User: The target is phosphoglycolate phosphatase.

Target sequence: MNTSTKNLLSPKVVLFDWDGTLVNTDKIYKGVLAEALKEMGISNWNKEAAEKYRFHSRREALPLIFGNKWREVNDKYVDKIQKIGMHAVNPFPNALNLIEYLAEENVIMSIVSNKDSYHLREEVNYLGWSKYFHKIVGATDAPKDKPWPDPVHLALREQDIQDYNEVWFLGDSLVDMQCARSTGCMPILFGTETGAHTQMQYLRIEYLHIHDHEELVTQYKQLK

Starting minibinder sequence: MSEEEKEMIEEFYELLEILLQDLQIQSYARGKPPTYEEFRKALQELWDFFLERYERRRRRRRRR

Modelled complex:
Amino acid sequence: MNTSTKNLLSPKVVLFDWDGTLVNTDKIYKGVLAEALKEMGISNWNKEAAEKYRFHSRREALPLIFGNKWREVNDKYVDKIQKIGMHAVNPFPNALNLIEYLAEENVIMSIVSNKDSYHLREEVNYLGWSKYFHKIVGATDAPKDKPWPDPVHLALREQDIQDYNEVWFLGDSLVDMQCARSTGCMPILFGTETGAHTQMQYLRIEYLHIHDHEELVTQYKQLK
Amino acid sequence: MSEEEKEMIEEFYELLEILLQDLQIQSYARGKPPTYEEFRKALQELWDFFLERYERRRRRRRRR
């Protein structure tokens, strides 16, 4: 349990992770990598690195997992993802309700994701959600990817933020919470993943935990 | 070394790697390396956390 009394402030900006936070796509794309590896005849890789870096961008993770084969693996994976099509993109039930509510409240919203920026933009556009987001920042758009602060700085470049506690960062992984903390944003953890709770406690990261996007709407209303 | 002791040592290394990565992220974000005191405090907290978990597992094992 978080032992801090960090107060939640009404947000000027909300930053969103994509996969695992607004859309439920992790299992679909995880199976794609397994299929690619089978087709390439790759049966041995650094499994410890795969677990450790599973929420990191592919440019950071794949070299550590697959060594000098990593580019070939990445190329095969990208080819397979392109062939799946956009119909696999599946929003969480209340994600759109939260987005629409914040838009109605004139809260600035942006996406910060470790998903490849081209695929990220395609998915956002496919859902018709591009209109809600001021910036759509994916992997490779900034000099570094989450958990480094660079993509947050890029997402906030046009905003004059004086108190970063007025920037909410909603995500589902330790990578998101570290990124939020390193930039001074308010970390908000979505979902039931319990592994992140232990690591958050260990690292002394203060955060708000929600299990449903509607909880965040409720929290916002209470701040008004 | 017992299988349990190997698992605890592996867990310690995992926590240490997470700590070092987090210190690097925070140092990069603020533009300064961690101070000696920050690093020492972080390592001490890691050690205390590890020992508490290790002792808790030993007590539960003896009860069973």

Advisor: All structures and effects on binding discussed here are computed rather than measured.

User: Does the E45N variant bind the target more tightly than the starting design?

Advisor: Yes, it is predicted to bind more tightly. Glu45, on the binder's second helix, only grazes Arg204 in a target loop. The shorter, neutral asparagine lies against that arginine and hydrogen-bonds to it, so fit may matter more here than opposite charge. The binder's Glu17 also no longer sits near the target's like-charged Glu48. This variant becomes the working design.

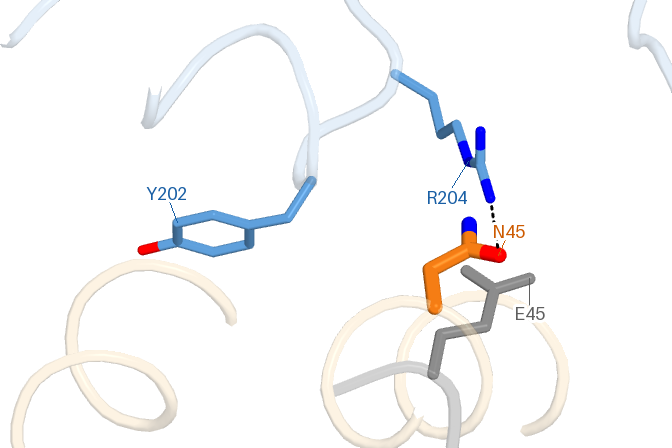
E45N beside the target's Tyr202 and Arg204, with the old side chain in gray, the new one in orange and target residues in blue. Throughout, dashed lines are the polar contacts of just the one model drawn; a bond that most other predictions lack is treated as absent in the text.

User: Would A29P be a step backward?

Advisor: Yes, predicted binding worsens. Ala29, on the binder's first helix, nestles against the target's Pro149 and Ser182. Proline keeps only the Pro149 contact, and the neighboring binder residue Tyr28 loses its hydrogen bond and packing with the target's Asp150. Proline has no backbone NH to sustain a helix, so it plausibly distorts this stretch. Alanine stays.

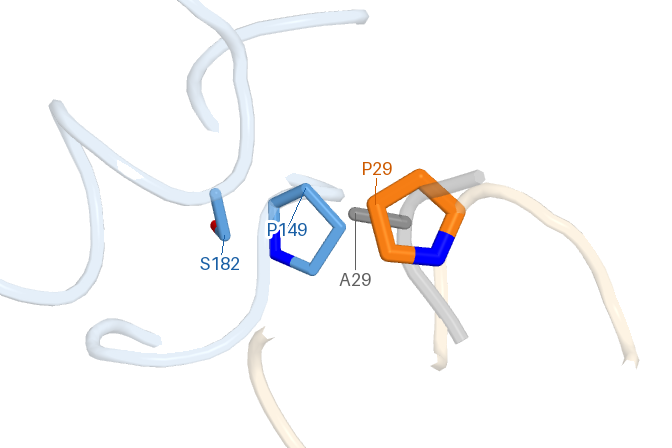
A29P with the target's Pro149 and Ser182.

User: Would I25E disrupt binding?

Advisor: Yes, binding is predicted to suffer. The binder's Ile25, in the first helix, rests on the target's loop residues Pro147 and Trp148. Glutamate keeps those contacts and adds a salt bridge to the target's Arg181 and a hydrogen bond to Ser182, although the binder's Ala29 loses touch with that serine. The cost of stripping water from a charge beside nonpolar rings probably outweighs the new bonds. Isoleucine stays.

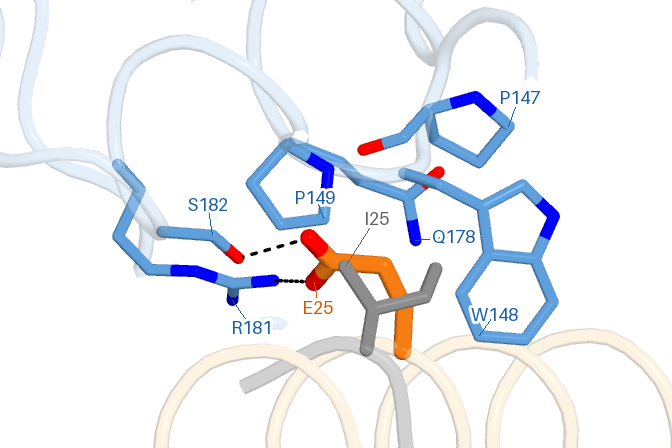
I25E among the target's Pro147, Trp148, Pro149, Gln178, Arg181 and Ser182.

User: Does I25V sacrifice binding strength?

Advisor: No, predicted strength is preserved. Valine is one carbon smaller than isoleucine but still branched and nonpolar, and it reaches the same Pro147 and Trp148 on the target. That suggests hydrophobic character counts for more than exact size. With no clear gain, the working design keeps Ile25.

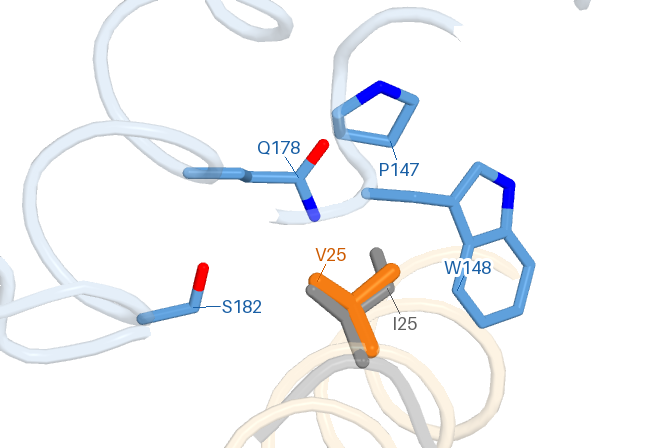
I25V with the target's Pro147, Trp148, Gln178 and Ser182.

User: Does the Y28H variant bind more tightly than the working design?

Advisor: No, less tightly, according to the prediction. Tyr28, on the binder's first helix, lies against the target's Lys144, Trp148, Pro149 and Asp150, and hydrogen-bonds to Asp150. Histidine retains that bond and the other contacts but no longer packs against the aspartate. Its smaller, more polar ring likely fills the site less well, so tyrosine remains.

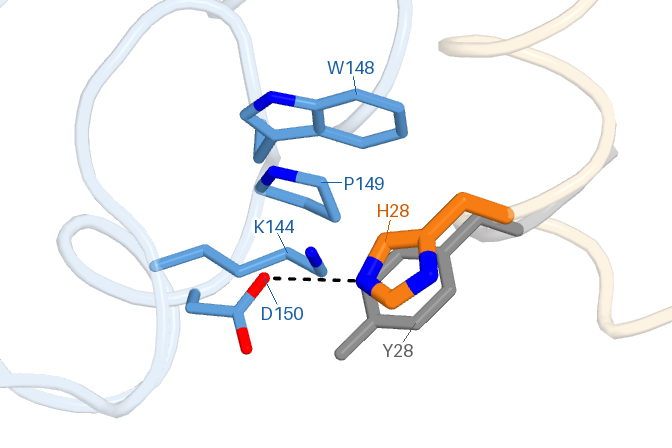
Y28H with the target's Lys144, Trp148, Pro149 and Asp150.

User: Would I18T set the binder back?

Advisor: No, it is a predicted step forward. In the working design, Ile18 on the first helix only brushes the target's Gln199, Tyr202 and Leu203. Threonine settles against Tyr202, and the binder's Leu19 gains contact with Leu203. The smaller side chain may let the binder's helix seat better against the target's. I18T joins E45N in the working design.

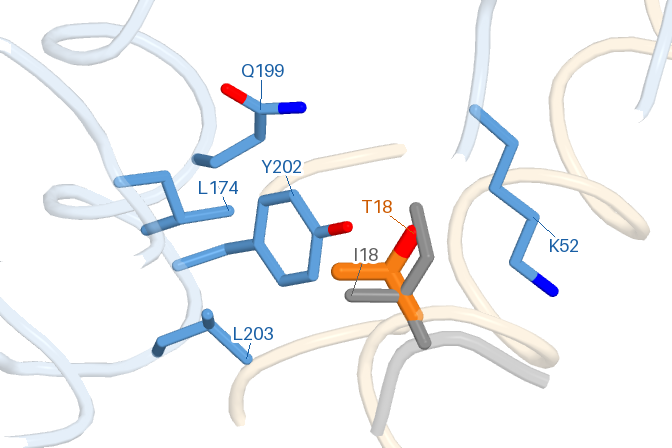
I18T with the target's Lys52, Leu174, Gln199, Tyr202 and Leu203.

User: Would D22L disrupt binding?

Advisor: Yes, the predicted disruption is severe. Asp22, on the binder's first helix, hydrogen-bonds to the target's Gln178, forms a salt bridge with Arg181 and touches Leu203. Leucine lies against Gln178 and Arg181 but can make neither bond. The binder's Leu15 also loses its backbone hydrogen bond to the target's Tyr202, and its Thr18 and Gln26 lose packing. New contacts at binder positions 24 and 25 apparently cannot make up for leaving a polar site unsatisfied. Aspartate stays.

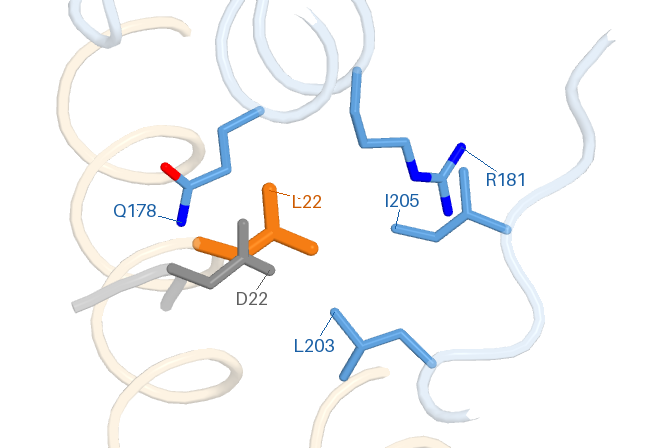
D22L with the target's Gln178, Arg181, Leu203 and Ile205.

User: Do L15I and A29G together sacrifice binding strength?

Advisor: Yes, a great deal of predicted strength is lost. At position 15 in the binder's first helix, isoleucine still meets the target's Tyr202 but lacks leucine's backbone hydrogen bond to it. Glycine at 29 leaves the target's Ser182 and scarcely reaches Pro149. The binder's Leu46 also loses Tyr202, and gains elsewhere, including a salt bridge from the binder's Asp48 to the target's Arg204, do not compensate. Glycine removes a packing methyl group, and both new residues favor helices less than the old ones, but the blame cannot be divided. Neither is kept.

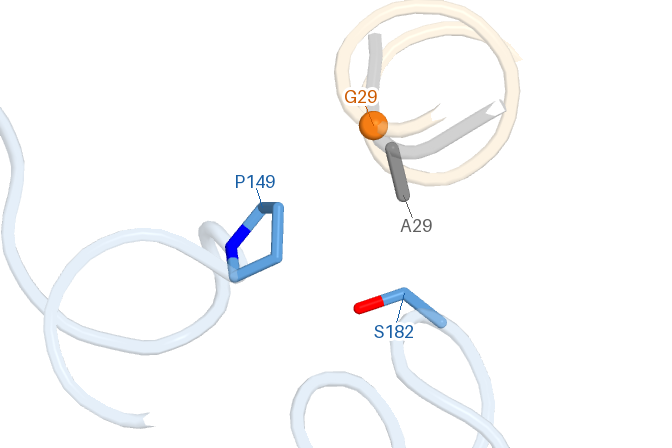
The A29G change of this pair, with the target's Pro149 and Ser182.

User: Does a variant with E14V and Q26H bind more tightly than the working design?

Advisor: No, it is expected to bind less tightly. Both positions are on the binder's first helix. Glu14 has no lasting contact with the target, and valine only skims its Tyr202. Gln26 lies against the target's Arg181, whereas histidine finds no stable partner. That lost contact could explain the decline, as could valine's poorer fit in a helix, but neither change is tested alone. Both are dropped.

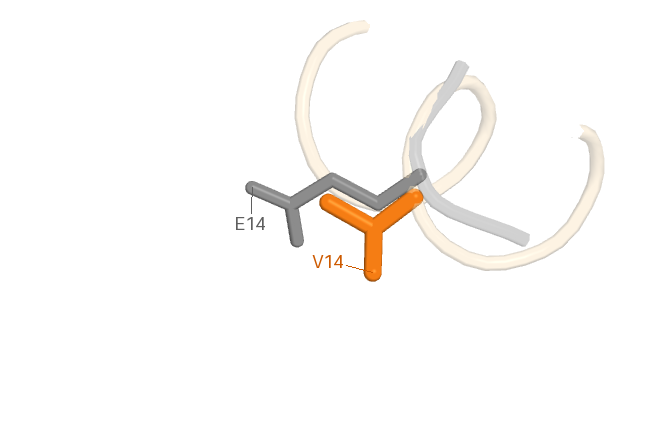
The E14V change of this pair, with no target residue near enough to be drawn.

User: Would Q24R be a step backward?

Advisor: No, the prediction is more like standing still. Glutamine and arginine at this first-helix position both make only glancing contact with the target's Trp148, and the added charge finds no partner. The binder keeps Gln24.

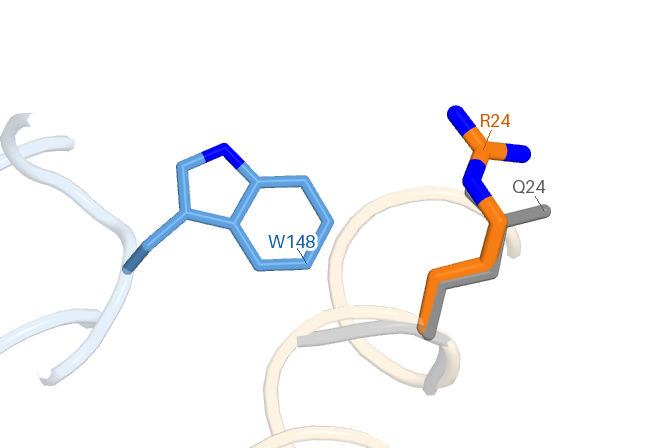
Q24R beside the target's Trp148.

User: Would K41E interfere with binding?

Advisor: No, modelled binding looks undisturbed. Neither lysine nor glutamate at this spot on the binder's second helix engages the target consistently, which is probably why reversing the charge matters so little. Lys41 stays.

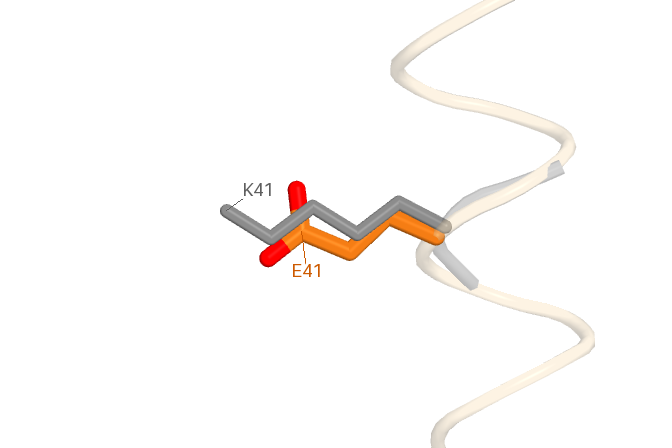
K41E, with no target residue near enough to be drawn.

User: Does E14D cost any binding strength?

Advisor: No, computed strength holds about level. Aspartate keeps the negative charge on a shorter side chain and, like the binder's Glu14, has no persistent contact with the target. The change is not adopted.

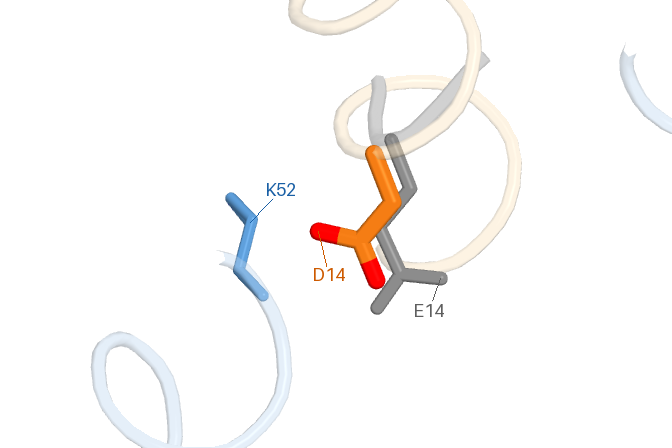
E14D with the target's Lys52.

User: Does the D22S variant bind more tightly than the working design?

Advisor: No, predicted binding is weaker. Serine still touches the target's Leu203, but it replaces the salt bridge to Arg181 with a hydrogen bond and loses the bond to Gln178. The decline is milder than with leucine, which fits the idea that a small polar group does part of aspartate's job. The binder keeps Asp22.

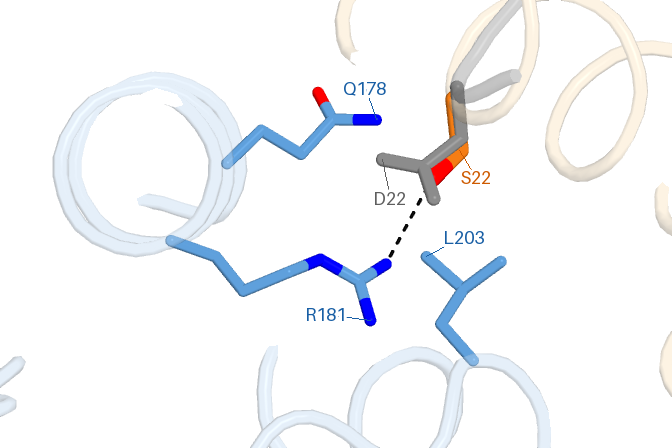
D22S with the target's Gln178, Arg181 and Leu203.

User: Would combining E17W and D22V be a step backward?

Advisor: Yes, predicted binding worsens sharply. Tryptophan at 17, on the binder's first helix, trades glutamate's salt bridge with the target's Lys52 for packing against Lys52 and Tyr53. Valine at 22 keeps the target's Leu203 but loses both bonds to Gln178 and Arg181. The binder's Leu19, Gln26 and Ala29 each lose a contact, while Thr18 and Gln24 gain one. The earlier results at 22 make valine a likely contributor, though tryptophan's share is unknown. Neither is carried forward.

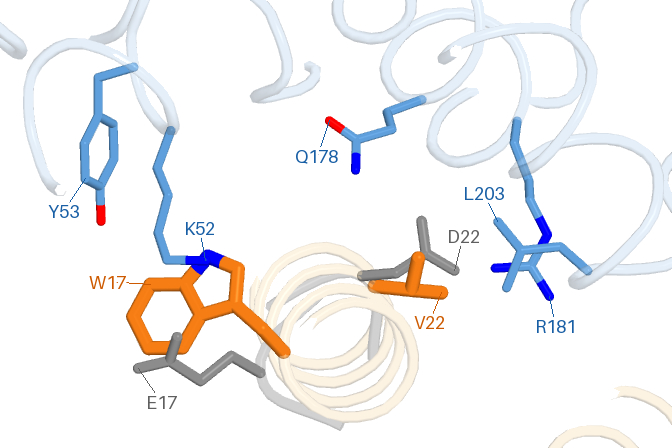
D22V and E17W with the target's Lys52, Tyr53, Gln178, Arg181 and Leu203.

User: Would E17R disrupt binding?

Advisor: No, binding appears unaffected in the prediction. The binder's salt bridge to the target's Lys52 disappears, and arginine hardly reaches that lysine. This bridge therefore seems to contribute little, perhaps because water competes for both charges. Glu17 stays, since nothing is gained.

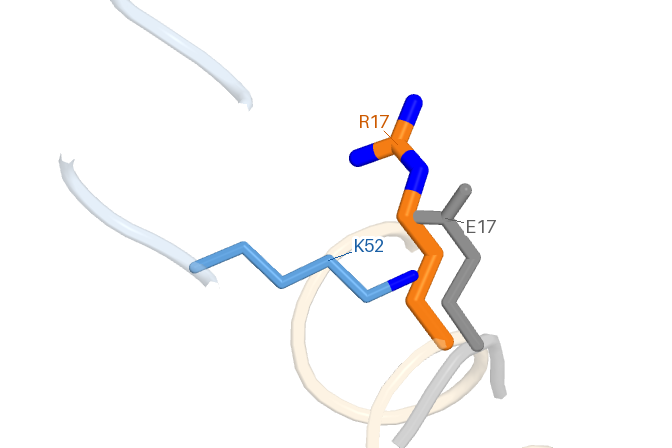
E17R beside the target's Lys52.

User: Does I25E sacrifice strength now that the working design carries I18T?

Advisor: Yes, the predicted loss is large. Ile25 rests on the target's Pro147 and Trp148, but with glutamate the binder has no reliably modelled position on the target, so no new contacts can be described. The direction agrees with the earlier result, though the contacts cannot explain the greater loss. Isoleucine remains.

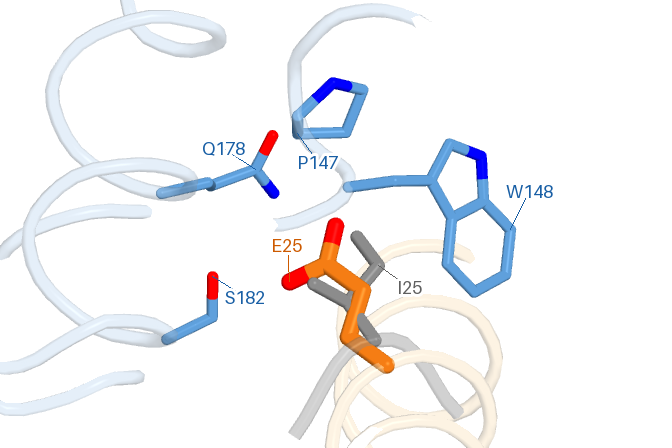
I25E in the design carrying I18T, with the target's Pro147, Trp148, Gln178 and Ser182.

User: Does a variant with E10K and L15M bind more tightly than the working design?

Advisor: Yes, tighter binding is predicted. On the binder's first helix, Glu10 has no regular partner, while lysine just reaches the target's Glu48. Methionine at 15 still rests on the target's Tyr202, and the binder's Thr18 gains contact with Leu203. Leucine's backbone hydrogen bond to Tyr202 is gone, so it appears dispensable. A positive charge near Glu48 could help, as could methionine's flexibility, but neither can be credited alone. Both enter the working design.

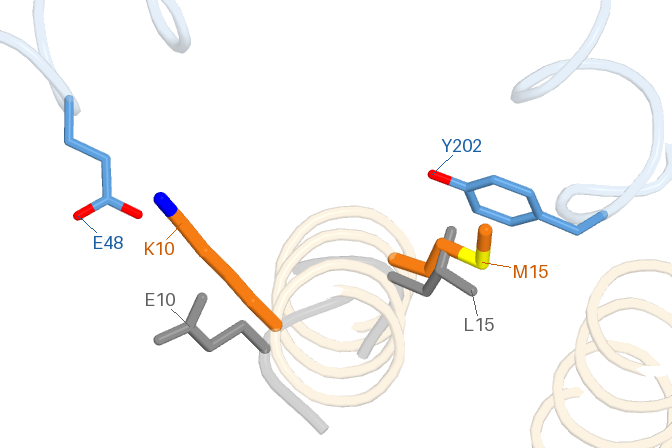
L15M and E10K with the target's Glu48 and Tyr202.

User: Which design is best overall?

Advisor: It is the one carrying E10K, L15M, I18T and E45N. It is predicted to bind far better than the starting design, and its interface is modelled with confidence.

Final sequence: MSEEEKEMIKEFYEMLETLLQDLQIQSYARGKPPTYEEFRKALQNLWDFFLERYERRRRRRRRR

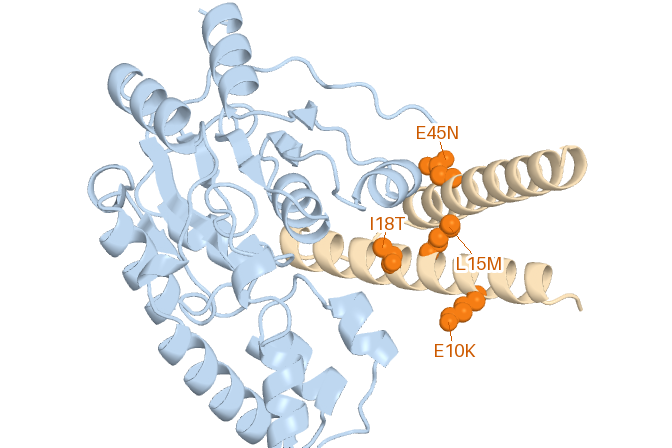
The final complex, with the target in pale blue, the binder in pale orange and side chains that differ from the start as orange spheres.

User: What does this target want from a binder?

Advisor: The predictions favor aspartate at binder position 22, bonding to the target's Gln178 and Arg181. Further along that helix, they favor a branched nonpolar residue at 25 against the target's Pro147 and Trp148, tyrosine at 28 reaching Asp150, and alanine at 29 against Pro149 and Ser182. The binder's Gln26, beside the target's Arg181, may also be worth keeping.

Around the target's Tyr202 and Leu203, the favored design places its own Met15, Leu19, Leu46 and Phe49, largely nonpolar packing, with a compact threonine at 18. Asparagine at 45 supplies a hydrogen bond to the target's Arg204. Met15 is supported only together with Lys10.

Binder positions 14, 17, 24 and 41 tolerate the single changes tried. The predictions argue against replacing Asp22, especially with a nonpolar residue, and against glutamate at 25, histidine at 28, and proline at 29. Glycine at 29 is also suspect, though it appears only in a pair.